# Side-chain changes in a nanobody directed at ferrous iron transport protein A

Target, ferrous iron transport protein A from Piscirickettsiaceae: MNANDKLQQIPVSDLCALDQCPVGSECEICQINGDAAERLRLLNLGFHRKSNVKLLQVRNNNYIVCVDGSRFALSKDMANKLAVQMKKRA

Starting binder, a 116-residue nanobody: EVQLQASGGGLVQAGGSLRLSCAASRSISNFKSSGWYRQAPGKQRELVASIFKGDATIYPDSVKGRFAISRDNAENTVYLQMNSLKPEDTAVYYCNTVTETGREFWGQGTQVTVSS

Modelled complex:
């Protein structure tokens, strides 16, 4: 099953842009948007398709996220470039 | 309750363009998402494009770079611009919305036929 097949299986209600997710959300990146420079910047920080990302805190439009054990501050614009599937809490 | 009216389909030659419209009966600016799906005969319905609150979008690879979803909140309308159309894009296209509470509403389909 390729990446497009998995996208077709995600319930519409689980898709969100990262900047619109509730604080505490754990998400999987489905698509990285933006122009080539914006996408490269996110890739260089470690954000890629299928990465697990947790939204830890939002402060003054800075989105503090955790990916692979590392924390980053993303602007609202950059967080908006991350289309994610929200995961249910256990 | 939300009623959705999809329009703009038709017959077009390969390489051509079409713009679909999905008019909502009330404001959709605070909805979680709006989107376009398509279904060809004998195939399952598939996502073509979604636009989320905050204007982030998602596209499957099959249409990325060719299709663009947009929203006009003043007109309560969601659009799908389809460029570089191919015969395999032939399908009935449906729009939907997902409210803040997770309720889904669907429009009736509009036929898109792309001739080779």
């Amino acid at each position: 099953m390729n990446a497009n097949d998995k996208l077709q299986q995600i319930p519409v209600s689980d898709l969100c842009a990262l900047d619109q997710c509730p604080v505490g959300s754990e998400c999987e990146i489905c698509q990285i948007n933006g122009d080539a420079a914006e996408r490269l910047r996110l890739l260089n920080l470690g954000f890629h398709r299928k990465s697990n990302v947790k939204l830890l805190q939002v402060r003054n439009n800075n989105y503090i996220v955790c990916v692979d054990g590392s924390r980053f501050a993303l602007s609202k614009d950059m967080a908006n470039k991350l289309a994610v599937q929200m995961k249910k809490r256990a | 309750e939300v009623q959705l009216q999809a329009s703009g389909g038709g017959l077009v030659q390969a390489g051509g363009s079409l713009r679909l419209s999905c008019a909502a009966s009330r404001s959709i600016s605070n909805f979680k998402s709006s989107g376009w799906y398509r279904q060809a005969p004998g195939k399952q319905r598939e996502l073509v494009a979604s636009i989320f609150k905050g204007d982030a979008t998602i596209y499957p690879d099959s249409v990325k770079g060719r299709f663009a979803i947009s929203r006009d909140n003043a007109e309560n309308t969601v659009y799908l611009q389809m460029n570089s159309l191919k015969p395999e894009d032939t399908a009935v296209y449906y729009c939907n919305t997902v409210t803040e509470t997770g309720r889904e509403f669907w429009g009736q389909g509009t036929q898109v036929t792309v001739s080779s």

The site combines helical target residues (Leu7, Gln8, Val12), strand residues (Leu15, Cys16, Gln31) and the loop residue Asn33. The binder's CDR2 lies against the strands and loop, while its framework and CDR3 meet the helical part. Numbering is sequential along each chain.

All structures and outcomes here are computed predictions, untested by experiment. Each variant is compared with the incumbent, the best design up to that point.

## F52W

The predicted consequence of F52W for complex formation is a loss. Phe52 in CDR2 rests against the target's Leu15 and Cys16, whereas the tryptophan variant cannot be placed reliably. The larger indole may not fit this surface.

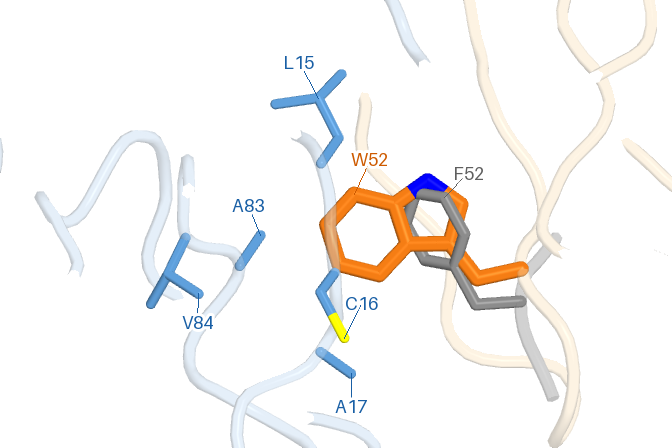
F52W near target Leu15, Cys16 and Ala17, with the old side chain gray, the new one orange and target residues blue. Dashes in these pictures mark polar contacts in a single prediction; the discussion ignores those that don't recur across predictions.

## I58H

Owing to I58H, the modelled complex weakens. Ile58 in CDR2 contacts the target's Leu7 and Gln31, and with histidine the binding mode becomes uncertain. A polar ring is probably a poor substitute for an aliphatic chain here.

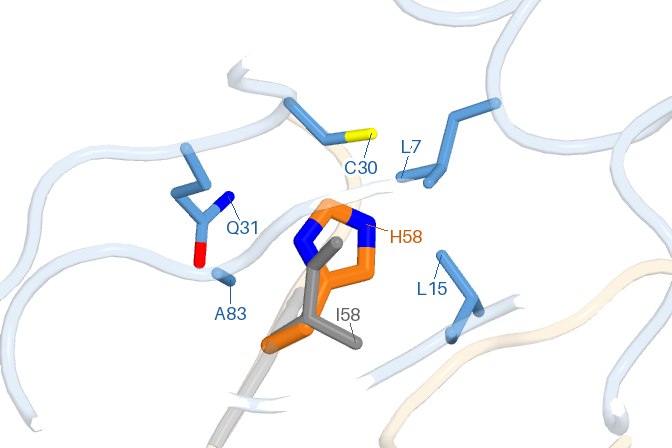
I58H overlaid on the earlier design's pose, near target Leu7, Leu15 and Gln31.

## I58A

I58A is predicted to reduce affinity. No dependable complex emerges, plausibly because a methyl group cannot fill the space isoleucine occupies beside the target's Leu7 and Gln31.

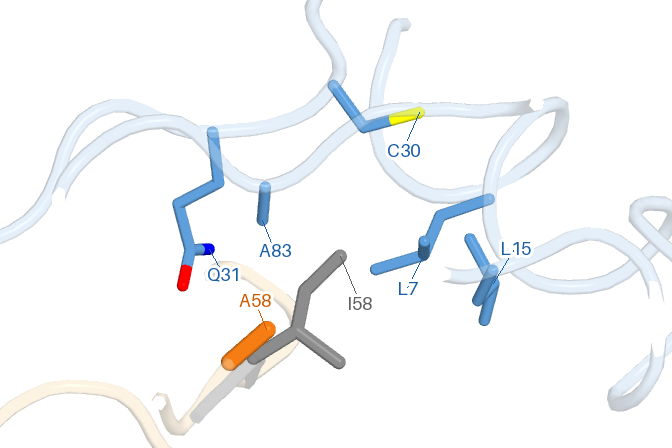
I58A overlaid on the earlier design's pose, near target Leu7, Cys30 and Gln31.

## A56I

A56I, within CDR2, disfavors predicted binding. Ala56 only grazes the target's Ala17 and Asn80, and isoleucine leaves the docking unresolved. The gap may be too narrow for it.

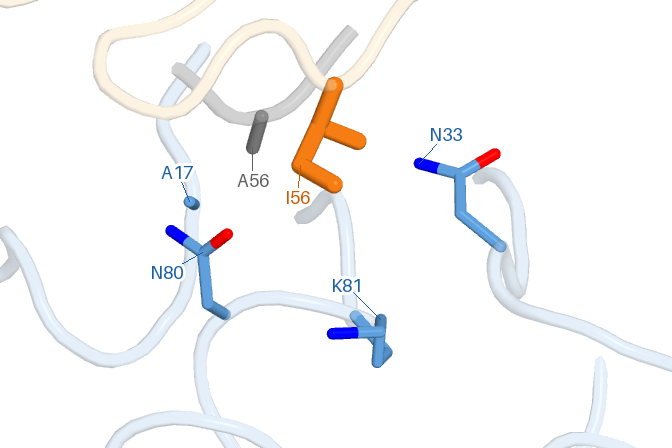
A56I beside target Ala17, Asn33 and Asn80.

## F52V/G54K

The computed verdict on F52V/G54K is detrimental. The changes remove the ring that meets the target's Leu15 and Cys16 and put a long, charged chain on the CDR2 glycine near target Asn80. The variant has no well-defined placement, and either change could be responsible.

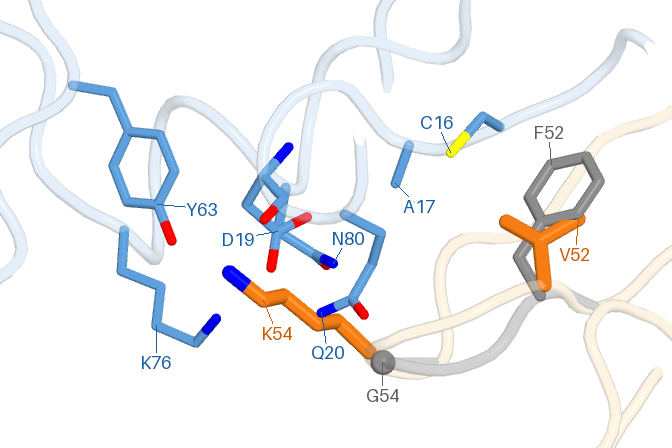
F52V/G54K overlaid on the earlier design's pose, near target Cys16, Ala17 and Asn80.

## I58L

Versus the incumbent, I58L is predicted to be the stronger binder. Leu58 keeps the contact with the target's Gln31 and exchanges Leu7 for Leu15 and Cys30. Elsewhere, binder Lys32 reaches target Cys16 and the backbone of binder Thr57 gains a hydrogen bond to Gln31, although binder Leu47 loses Leu7.

Moving the branch one carbon outward appears to seat the same hydrophobic bulk better against the strands. I58L becomes the incumbent.

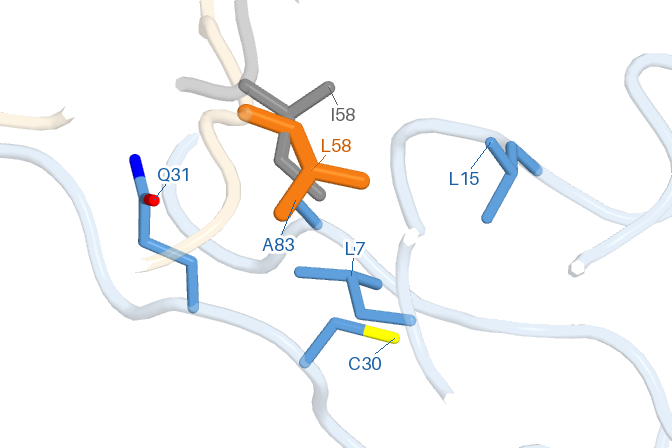
I58L among target Leu7, Leu15, Cys30 and Gln31.

## F52V

For F52V alone, the predicted consequence is a large loss. Phe52 now spans the target's Leu15, Cys16 and Ala17, and valine yields no reliable complex. Taken with the tryptophan result, this suggests that the patch suits a ring of phenylalanine's size.

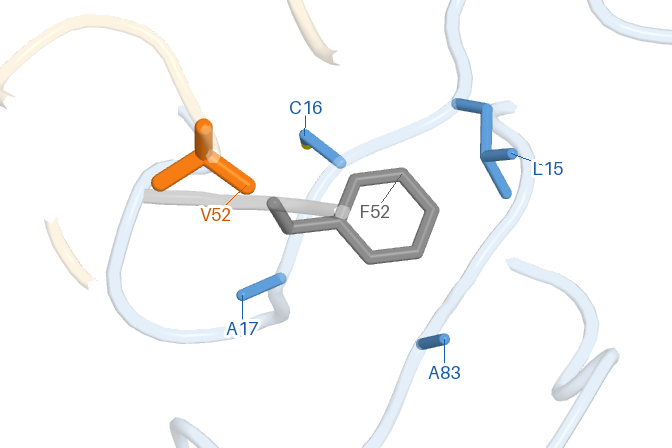
F52V facing target Leu15, Cys16 and Ala17.

## A56T

With A56T, the modelled complex stays about as stable as before. Ala56 contacts the target's Asn80, and threonine adds Ala17 as well as hydrogen bonds to Asn33 and the Asn80 backbone. However, binder Thr57 loses a hydrogen bond to Asn33, and binder Lys32 loses Cys16. Gains and losses seem to cancel, and Ala56 is retained.

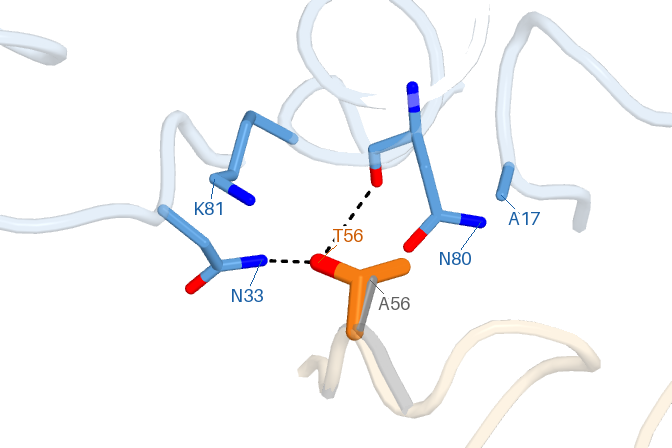
A56T beside target Ala17, Asn33 and Asn80.

## G54A

G54A is predicted to reduce affinity sharply. Gly54 only skims the target's Asn80, yet one added methyl group leaves the binding mode undefined. So slight a contact does not explain this; the loop may need a backbone conformation that glycine adopts most easily.

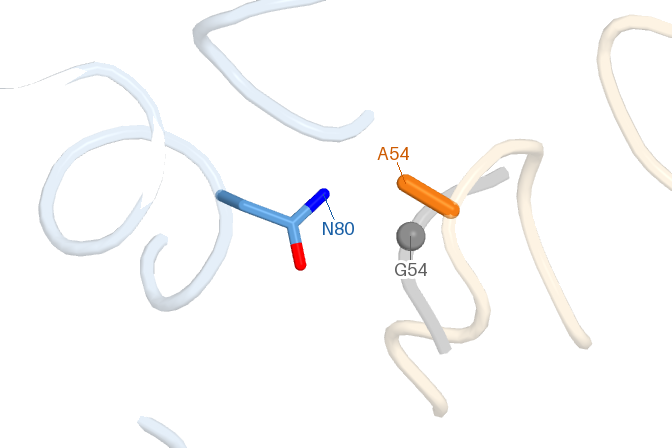
G54A near target Asn80.

## F52L/D55W

F52L/D55W, both in CDR2, strongly disfavors predicted binding. Leucine replaces the ring over the target's Leu15, Cys16 and Ala17, while tryptophan adds bulk where Asp55 brushes target Asn80. No credible complex results, and the two effects cannot be separated.

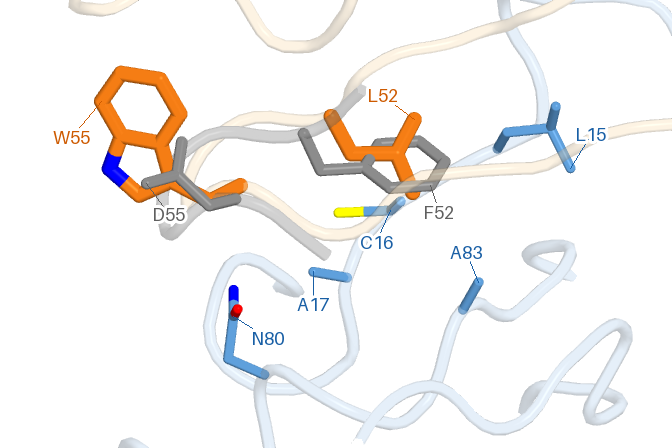
F52L/D55W near target Leu15, Cys16, Ala17 and Asn80.

## T57L

The computed verdict on T57L is beneficial. Leu57 in CDR2 keeps threonine's backbone hydrogen bonds to the target's Gln31 and Asn33 but gives up the side-chain bond to Asn33. Binder Lys32 also loses its contact with Cys16, and binder Ala56 loosens from Asn80.

The contacts therefore do not explain the gain, though they suggest that the backbone bonds matter more than the hydroxyl. T57L joins I58L in the incumbent.

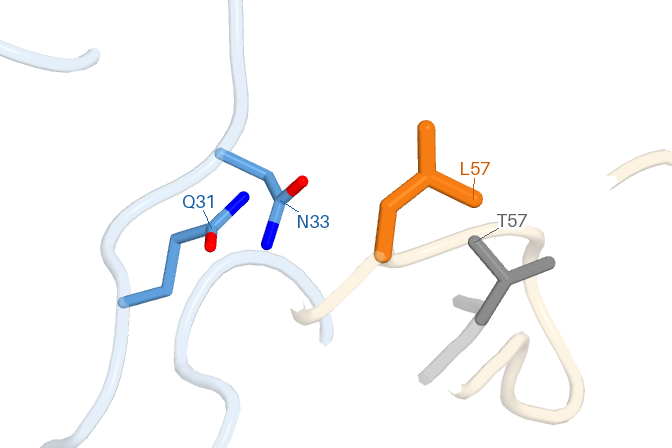
T57L alongside target Gln31 and Asn33.

## N96D

Versus the incumbent, N96D is predicted to be a much weaker binder. Asn96 in CDR3 lies against the target's Val12, and the aspartate variant finds no settled position. The two side chains are similar in shape, so the likely cost is burying a charge beside a hydrophobic residue.

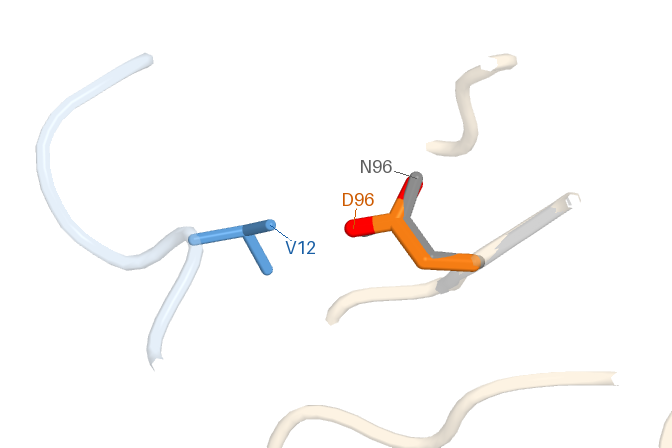
N96D overlaid on the earlier design's pose, next to target Val12.

## G54L/L58M

The predicted consequence of G54L/L58M is a large loss. The variant, which cannot be docked with confidence, replaces both the glycine near the target's Asn80 and the leucine against Leu15, Cys30 and Gln31. Given G54A, losing glycine could suffice, so methionine's own effect remains unknown.

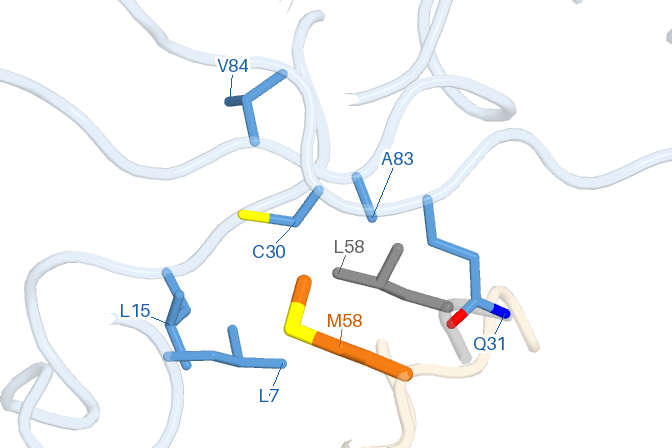
L58M near target Leu15, Cys30 and Gln31.

## L57R/E104N

Owing to L57R/E104N, the modelled complex weakens greatly. Leu57 bonds through its backbone to the target's Gln31 and Asn33, and Glu104 in CDR3 contacts target Val12. With arginine and asparagine in their places the arrangement is uncertain, and neither change can be singled out.

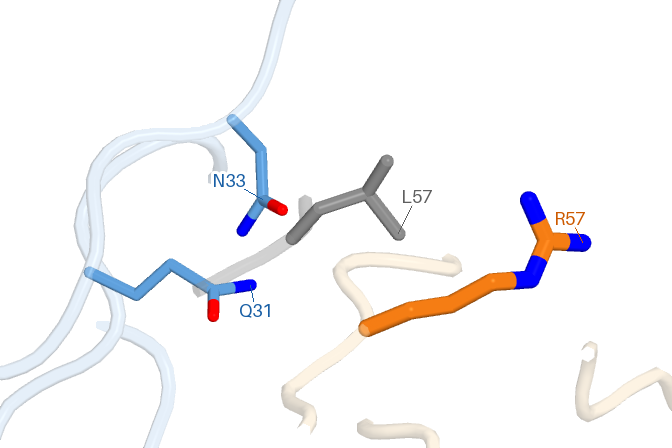
L57R alongside target Gln31 and Asn33.

## A56F

A56F is predicted to reduce affinity substantially. Ala56 sits at the edge of contact with the target's Asn33 and Asn80, and phenylalanine gives no trustworthy placement. Since threonine is tolerated here and isoleucine is not, room appears limited to small side chains.

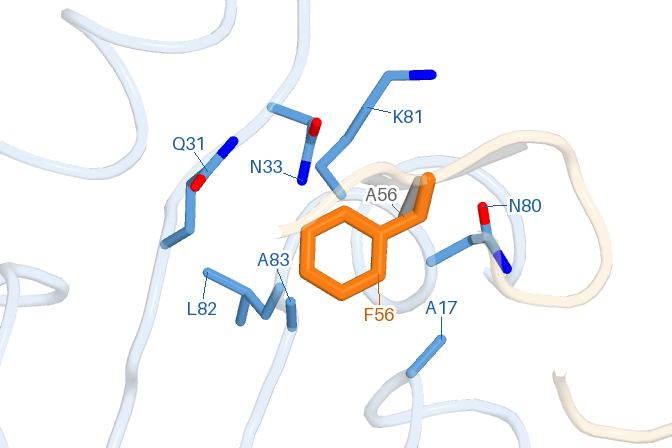
A56F overlaid on the earlier design's pose, near target Ala17, Asn33 and Asn80.

## L57I

L57I strongly disfavors predicted binding. Leu57 makes backbone hydrogen bonds to the target's Gln31 and Asn33, but its isomer leaves the complex unresolved. Branching next to the backbone is an incomplete explanation, because threonine shares that feature and supports both bonds.

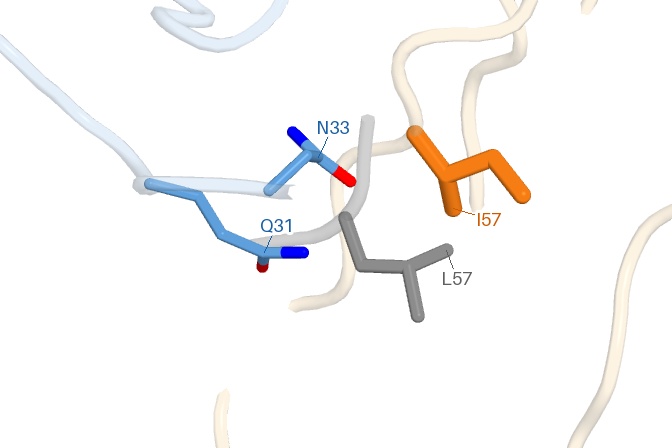
L57I alongside target Gln31 and Asn33.

## L58F

The computed verdict on L58F is highly detrimental. Leu58 fits against the target's Leu15, Cys30 and Gln31, whereas phenylalanine produces no convincing binding mode. A rigid ring probably overfills the space, so hydrophobicity alone seems insufficient.

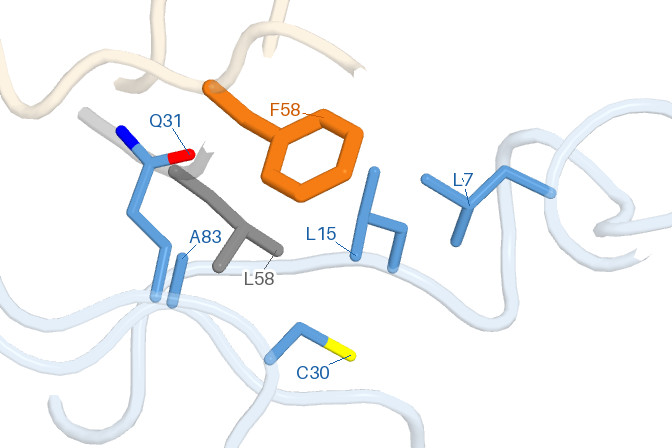
L58F among target Leu15, Cys30 and Gln31.

## K32R/D55G

Versus the incumbent, K32R/D55G is predicted to be a much stronger binder. Lys32 in CDR1 only grazes the target's Gln20, while Arg32 lies against Cys16 and hydrogen-bonds to the Ser13 backbone. Gly55, like the aspartate before it, makes only marginal contact with target Asn80. Elsewhere, binder Tyr37 gains a hydrogen bond to the Val12 backbone, Leu47 regains target Leu7, and Leu58 reaches target Ala83.

Arginine's guanidinium group is well suited to bonding a backbone carbonyl, and glycine may relax the CDR2 turn. Neither change is tested alone, so the gain belongs to the pair, and both are carried forward.

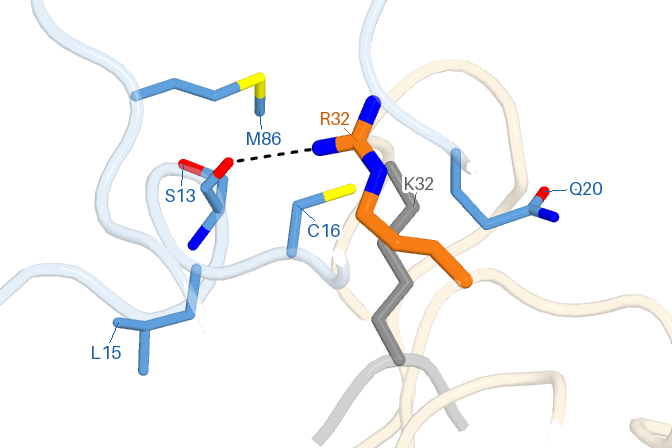
K32R near target Ser13, Cys16 and Gln20.

## N96I

The predicted consequence of N96I is a loss. Asn96 now touches the target's Val12 only lightly. Isoleucine makes fuller contact, but framework Trp106 of the binder loses its own contact with Val12. The new side chain may simply displace a more useful neighbor, and Asn96 is retained.

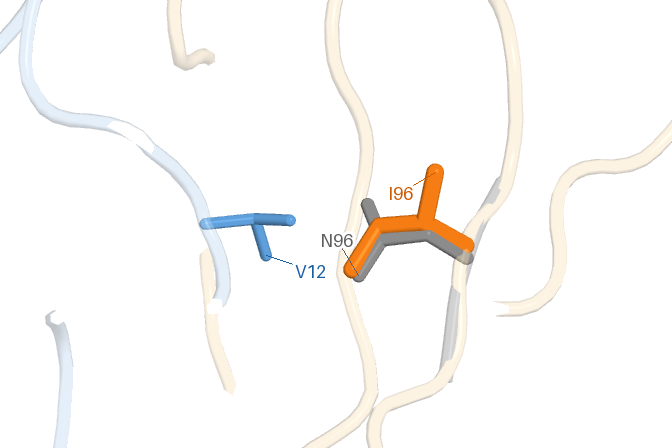
N96I next to target Val12.

## The final design

The best design carries K32R/D55G/T57L/I58L. It is predicted to bind far better than the starting nanobody, and its interface is modelled with confidence.

Final sequence: EVQLQASGGGLVQAGGSLRLSCAASRSISNFRSSGWYRQAPGKQRELVASIFKGGALLYPDSVKGRFAISRDNAENTVYLQMNSLKPEDTAVYYCNTVTETGREFWGQGTQVTVSS

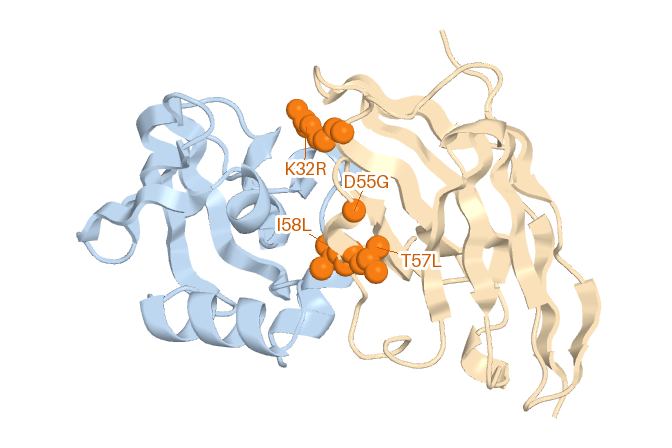
The final complex, with the target pale blue, the binder pale orange and side chains that differ from the start as orange spheres.

## What the target wants from a binder

The predictions favor closely fitted hydrophobic side chains over the target's strands. Binder position 52 prefers phenylalanine, covering Leu15, Cys16, Ala17 and Ala83. Position 58 prefers leucine, against Leu7, Leu15, Cys30, Gln31 and Ala83. Beside it, the backbones of binder Leu57 and Tyr59 hydrogen-bond to the target's Gln31, with Leu57 also bonding to Asn33. Position 56 should stay small and position 54 should remain glycine. Arg32, which reaches the target's Ser13 backbone, is favored together with Gly55.

On the helical side, binder Tyr37, Val98, Glu104 and Trp106 surround target Val12, with neutral asparagine preferred at nearby position 96. Framework Leu47, Asp61 and Ser62 hydrogen-bond to the target's Gln8 or Asn4, although these positions are not varied.

The predictions argue against tryptophan or valine at 52, rings or alanine at 58, bulk at 56, isoleucine at 57, and aspartate or isoleucine at 96. Added contacts help little when they come at a neighbor's expense.